Target, a flavin reductase family protein from an Oscillospiraceae bacterium: MEINMALYSEYIEKAAEILPKGAFLTTFDGSKVNTMTIGWGTFGFQWGIPTAEVMVRQSRFTKEILDNSMEFTLTFPLDSSMQKELGGCGQKSGRDCDKIKEFNLTTVSAKEISTPVVACKGIAFECKVIAKTEMTTESTNPEVMDKWYKSGDLHTVYYAKVLACYELD

Starting binder, a 119-residue nanobody (VHH): QVQLQESGGGLVQAGGSLRLSCAASGIEFDRYIVAWYRQTPGKQRERIAIILRSGPINYVDSVKGRFTISRDDAKNTMYLQMNSLIPEDTAVYYCNLGRFRGSILTTFWGRGTQVTVSS

Co-folded model of the target and the binder:
């Protein structure tokens, strides 16, 4: 299915503005849904397709799921009503609790992939991972290493094809 | 009405092969997650293979390299090719379909087919 590039452009503009305030990165292992809060990522056009890139620390439960499922959804809340949920999902591990139930999150089915979408007034992206890179000390600016990775736990960067993007009510 | 019909089980010698099939009707098969599970006596049912809608395939370690899950959406059928069978593979095998309906993961199960691997 070919994505509408004009809509993609509109939605990534809004998503980039929201991202520093937090977004949900949601994964599914075939049985359980997990979500985490992200504040870092990129959108672009690579390999001739619209892309989204997310960063997941190597220690996070999401990495274990995502390395196998190779798909995820993103939800960018358009208002501040989800800030408590974003804070909670950023602090807790899905290894230790069912975050969907813990934070009373609602999900809806995705249009193109198996991973559901955290539902709120917001913008959703449905993504299929097509490449990933493991960050290394050798390939990362020392100032970035000192500021963000002093204790280790570098990110994996997942490059994903955007299969769908749309507004949620 | 959703129906899942499994076939291909039976008795096989160690080192042999079997191919399980699961034909589905009454659903939009291409919109479902497909999986195979197995259950040995006294143990919980275990998912051994899965295909997500976007294509990724995952196996548990005990079957990696020996079993292959596949699907044929034109025939509404999923398959499990089982090679290099060992007695520990003896179990009832179940096909499973899953799809979110809103926030609820709706699943359907086959009735199961016995696979017995003799030494």
């Amino acid at each position: 299915m070919e994505i509408n590039m004009a809509l993609y452009s509109e939605y990534i503009e809004k998503a980039a503005e929201i991202l520093p305030k937090g977004a949900f990165l949601t994964t599914f292992d075939g049985s359980k849904v997990n979500t985490m809060t992200i504040g870092w990522g990129t959108f672009g056009f690579q390999w001739g397709i619209p892309t989204a890139e997310v960063m997941v620390r190597q220690s996070r439960f999401t990495k274990e799921i995502l390395d196998n499922s190779m798909e995820f959804t993103l939800t960018f809340p358009l208002d501040s009503s989800m800030q408590k949920e974003l804070g909670g999902c950023g602090q807790k591990s899905g290894r230790d609790c069912d975050k969907i139930k813990e934070f009373n999150l609602t999900t809806v089915s995705a249009k193109e992939i198996s991973t559901p979408v955290v539902a709120c007034k917001g913008i959703a992206f449905e993504c299929k991972v097509i490449a990933k890179t493991e960050m290394t000390t050798e390939s990362t600016n020392p100032e970035v290493m000192d500021k963000w990775y002093k204790s280790g736990d570098l990110h994996t960067v997942y490059y994903a094809k955007v299969l769908a993007c749309y507004e949620l009510d | 009405q959703v129906q899942l019909q499994e076939s291909g089980g039976g008795l096989v010698q160690a080192g042999g092969s079997l191919r399980l099939s699961c034909a589905a009707s009454g659903i939009e098969f291409d919109r479902y997650i497909v999986a195979w599970y197995r259950q040995t006596p006294g143990k919980q049912r275990e998912r051994i293979a899965i295909i997500l809608r976007s294509g990724p395939i995952n196996y548990v370690d005990s079957v990696k390299g020996r079993f292959t899950i596949s699907r044929d959406d034109a025939k509404n059928t999923m398959y499990l090719q089982m090679n290099s069978l060992i007695p520990e593979d003896t179990a009832v095998y179940y096909c499973n379909l899953g799809r979110f309906r809103g926030s609820i993961l709706t699943t359907f199960w086959g009735r199961g087919t016995q696979v017995t691997v003799s030494s």

The site consisted mainly of target loops at D29–S31 and T106–P116, together with strand residues F28, V33, E71 and K128 and the partly helical stretch N68–M70. The nanobody engaged it chiefly through CDR2 and CDR3. Residues are numbered sequentially along each chain, not by an antibody scheme. All structures and binding effects were computed, and experiments might show otherwise.

## Design 1: I33T and S54K

In the starting binder, I33 of CDR1 rested against target F28 and S114, while S54 of CDR2 hydrogen-bonded to E71 and K128 and touched I113. Given I33T and S54K, the model expected greatly diminished binding. No reliable complex emerged. Lysine may have been too long for the serine's place, but the paired edits could not be judged separately. The start remained the working design.

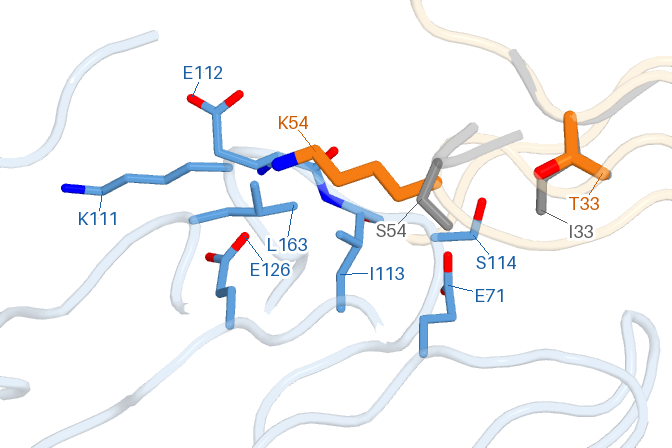
S54K and I33T laid onto the earlier pose near target E71, I113 and S114, with old side chains gray, new ones orange and target residues blue. The close-ups each come from a single predicted structure, whose polar contacts are dashed; the text counts only contacts that most of the models share.

## Design 2: L52F

Binder L52, in CDR2, lay against target S69, E71 and S114. The short version for L52F was likely better binding, and the edit was kept. The ring contacted D29 and S69. Binder N58 moved its hydrogen bond from the backbone of target N68 to its side chain, and framework residue R47 lost its bond to target S31. A broader side chain may have better spanned the gap between D29 and S69.

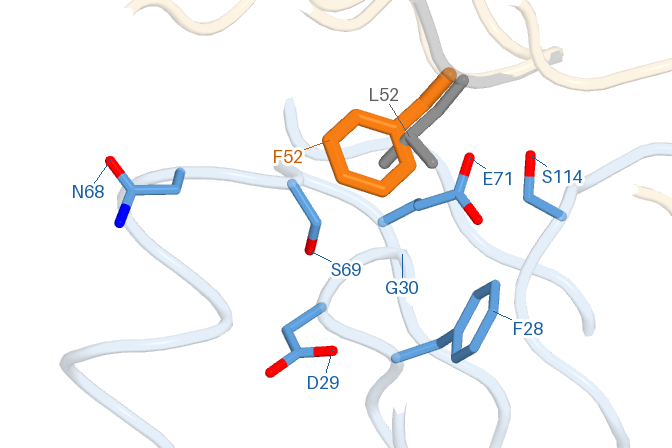
L52F with target D29, S69, E71 and S114.

## Design 3: F100G

F100, in the binder's CDR3, nestled among target F28, V33, S109 and P116. The predicted effect of F100G on binding was strongly negative, and F100 was retained. The variant could not be placed with confidence. Glycine probably left this largely hydrophobic patch uncovered.

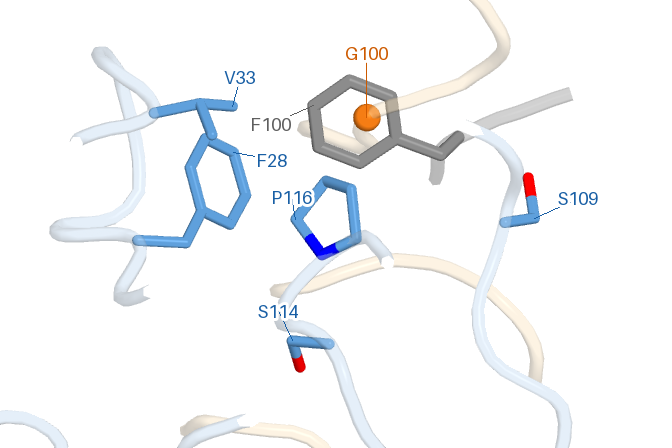
F100G with target F28, V33, S109 and P116.

## Design 4: I33T

This edit replaced only binder I33, the neighbor of target F28 and S114. Predicted affinity after I33T was much improved, and this became the working design. T33 hydrogen-bonded to S114, and binder F52 added contacts with F28, E71 and S114, although binder G102 lost its backbone bond to target S109. Threonine probably suited the position by offering the target serine a polar partner. By inference, S54K was the likelier cause of the loss in design 1, although that variant also lacked F52.

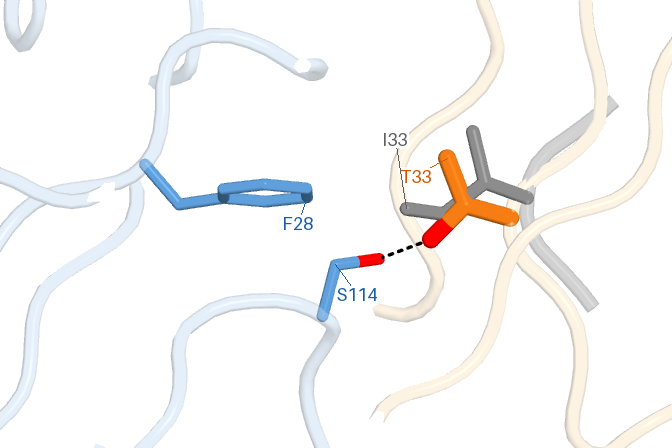
I33T with target F28 and S114.

## Design 5: P56T and G98K

Binder P56, in CDR2, touched target S69 and M70, whereas G98, in CDR3, had no lasting contact. With P56T and G98K, the binder ended up binding better in the model, and both edits were carried forward. T56 preserved the proline's contacts and added a hydrogen bond to the S69 backbone, while K98 only grazed G30 and S31. Binder F52 also gained contact with target G30, and binder S54 settled against E71. The new bond was a plausible contributor, but neither edit was tested alone.

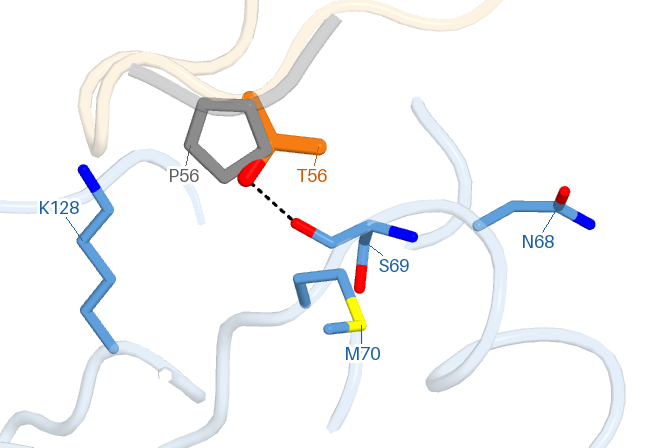
P56T with target N68, S69, M70 and K128.

## Design 6: S54Q and K98R

Binder S54 sat among target E71, I113 and K128, making both side-chain and backbone hydrogen bonds, and binder K98 brushed G30 and S31. With S54Q and K98R made, the binder was predicted to bind far worse, so neither was kept. No dependable binding arrangement was found. Glutamine may have crowded the serine's position, though an effect of arginine could not be excluded.

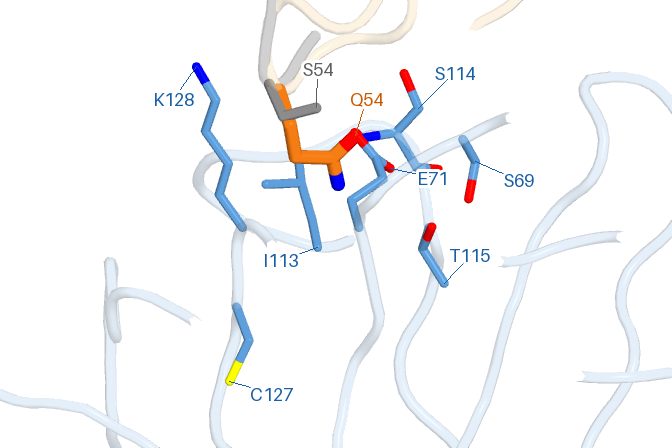
S54Q laid onto the earlier pose, with target E71, I113 and K128.

## Design 7: S103P

In CDR3, binder S103 hydrogen-bonded to the backbone of target T107 through both its own backbone and its hydroxyl. Given S103P, the model expected sharply diminished binding, and serine stayed. The variant's placement was uncertain. Proline has neither a hydroxyl nor a backbone NH and restricts loop shape, so it probably disrupted the pairing with T107.

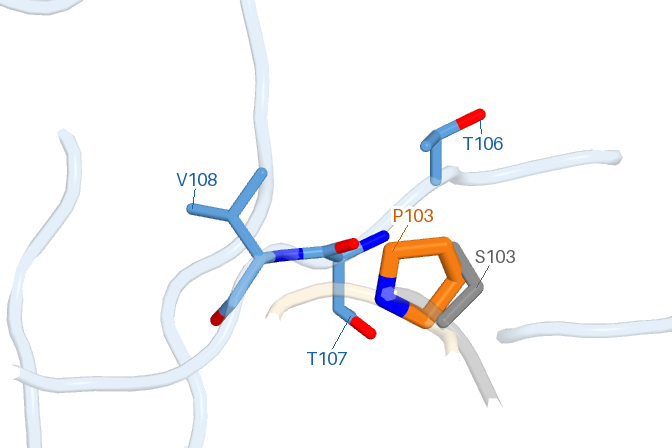
S103P laid onto the earlier pose, with target T106, T107 and V108.

## Design 8: F52S and L105E

Binder F52 covered target F28, D29, G30, S69, E71 and S114, and L105 of CDR3 leaned on F28 and S31. In short, F52S with L105E meant far worse predicted binding, and the pair was dropped. The model gave no trustworthy complex. Serine removed a broad packing surface, and glutamate would have put a charge beside the ring of F28. Either could have accounted for the loss.

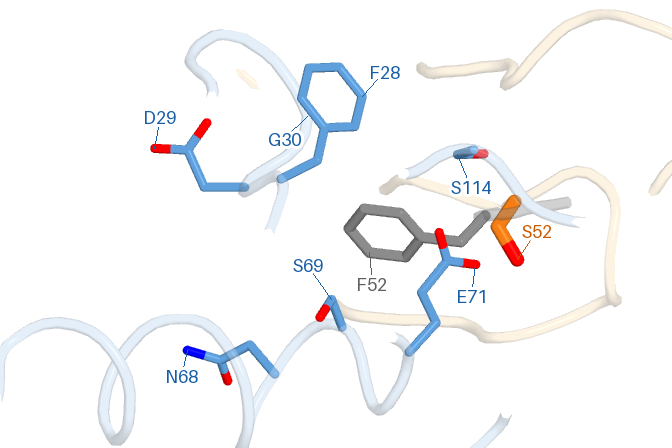
F52S laid onto the earlier pose, with target F28, D29, S69 and E71.

## Design 9: F100V

Valine replaced binder F100, the ring seated against target F28, V33, S109 and P116. The computed effect of F100V on binding was strongly negative, leaving the working design unchanged. New contacts could not be assigned reliably. Hydrophobicity alone appeared insufficient, perhaps because a short, branched side chain could not reach across the patch.

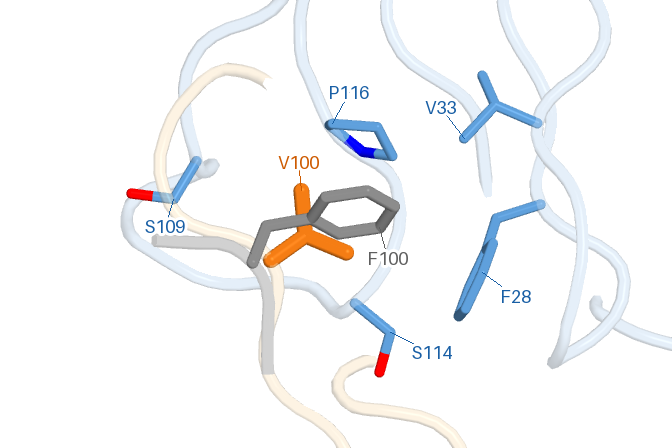
F100V laid onto the earlier pose, with target F28, V33 and P116.

## Design 10: S54N

Binder S54, hydrogen-bonded to target E71 and K128, was changed by itself. Modelled affinity after S54N was greatly reduced, and the edit was set aside. The variant had no well-defined position on the target. Since even a modestly larger polar residue fared poorly, the site probably demanded serine's small size and bonding geometry, consistent with the lysine and glutamine variants.

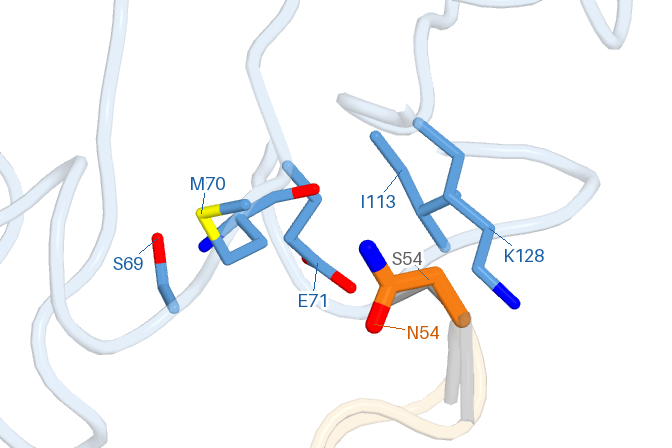
S54N laid onto the earlier pose, with target E71, I113 and K128.

## Design 11: Y32F and K98L

Binder Y32, in CDR1, made no persistent target contact, and K98 only skimmed target G30 and S31. With Y32F and K98L, the binder ended up with far worse predicted binding, and neither edit was adopted. No convincing complex was obtained, and the earlier contacts did not explain so large a loss.

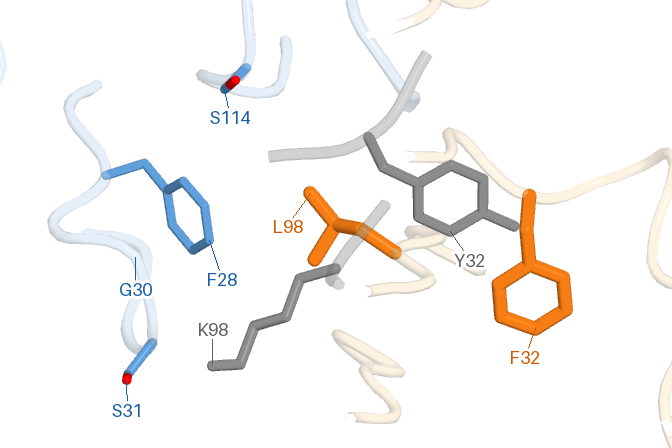
K98L and Y32F with target F28, G30, S31 and S114.

## Design 12: T33V

Binder T33 hydrogen-bonded to target S114, and T33V exchanged its hydroxyl for a methyl group. Once this edit was made, the binder was expected to bind worse, so threonine was retained. V33 touched S114 without a hydrogen bond. Binder F52 lost contact with F28 and S114, and binder S103 lost its side-chain bond to T107. Because valine and threonine are similar in shape, the comparison suggested that the hydroxyl mattered, in agreement with design 4.

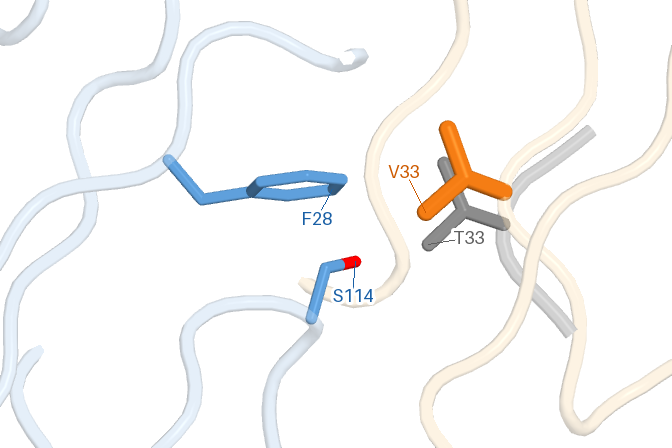
T33V with target F28 and S114.

## Design 13: K98Y and F100I

Both edits fell in the binder's CDR3, where K98 lay at the edge of target G30 and S31 and F100 covered F28, V33, S109 and P116. Given K98Y and F100I, the model expected severely diminished binding, and both were discarded. The bound geometry was unresolved. Isoleucine may have shared valine's poor fit at position 100, but the tyrosine's part remained unknown.

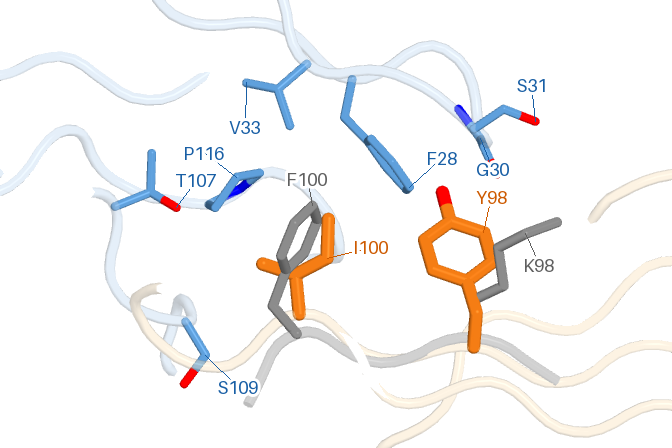
F100I and K98Y laid onto the earlier pose, with target F28, S31, V33 and P116.

## Design 14: F100L

Leucine took the place of binder F100 on the same patch around target F28 and V33. The short version for F100L was likely far worse binding, and phenylalanine stayed. L100 still touched F28, V33 and P116, and its backbone hydrogen-bonded to S109. However, binder S103 lost its bonds to target T107, which bonded to the backbone of binder G102 instead. The full aromatic ring probably both filled the patch and held the neighboring loop in register.

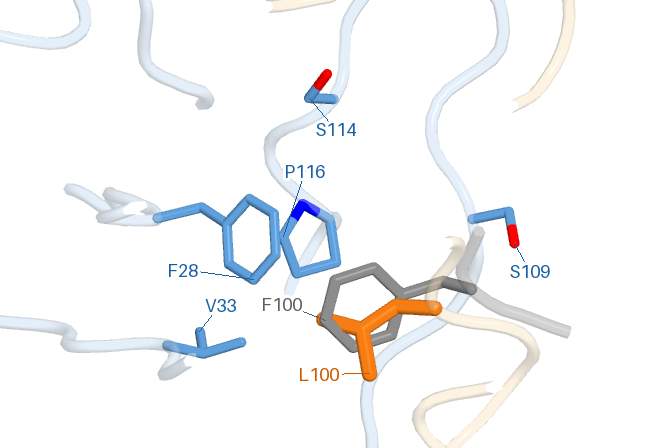
F100L with target F28, V33, S109 and P116.

## Design 15: R53V and N58Y

In CDR2, binder R53 lay along target I113 and S114, hydrogen-bonding to the backbones of K111 and I113 and, through its own backbone, to S114. Binder N58 touched and hydrogen-bonded to target N68. The predicted effect of R53V with N58Y was strongly negative, and the working design stood. Neither new residue held a stable contact, binder F52 lost G30, and binder F100 lost S109. The missing polar anchors probably loosened the interface, although the edits were not separated.

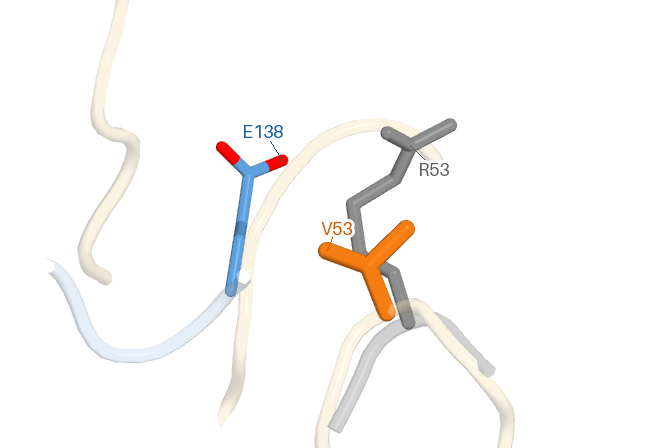
R53V with the old binder laid onto the new pose, showing target E138.

## Overall comparison

The best design came from design 5 and carried I33T, L52F, P56T and G98K. It was predicted to bind far better than the start, with a confidently modelled interface.

Final sequence: QVQLQESGGGLVQAGGSLRLSCAASGIEFDRYTVAWYRQTPGKQRERIAIIFRSGTINYVDSVKGRFTISRDDAKNTMYLQMNSLIPEDTAVYYCNLKRFRGSILTTFWGRGTQVTVSS

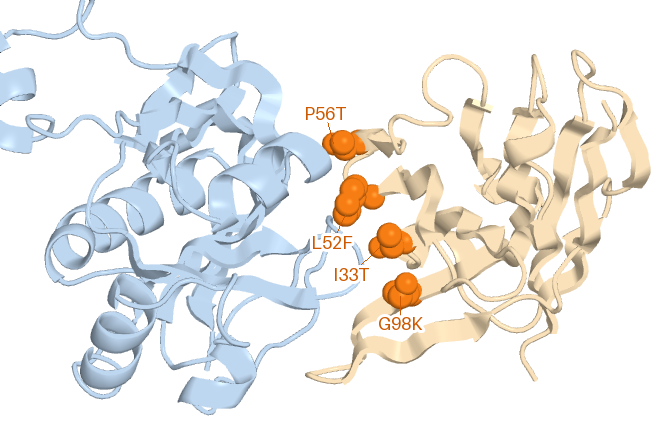
The whole final complex, with the target pale blue, the binder pale orange and side chains that differ from the start as orange spheres.

The predictions favored aromatic packing surrounded by closely fitted hydrogen bonds. Phenylalanine was preferred at binder position 52, between target F28–G30 and S69, and at position 100, against F28, V33 and P116. Small hydroxyl-bearing residues suited position 33 (threonine, facing S114), position 54 (serine, facing E71) and position 103 (serine, facing T107). Binder R47, R53, T56, N58 and L105 completed the interface, although their individual contributions, like that of the peripheral K98, were not isolated.

The changes to avoid, according to the model, were glycine or aliphatic residues at 100, larger side chains at 54, proline at 103 and nonpolar residues at 33. Paired edits also argued for caution in shrinking F52, placing a charge at 105, or replacing R53, N58, Y32 or K98.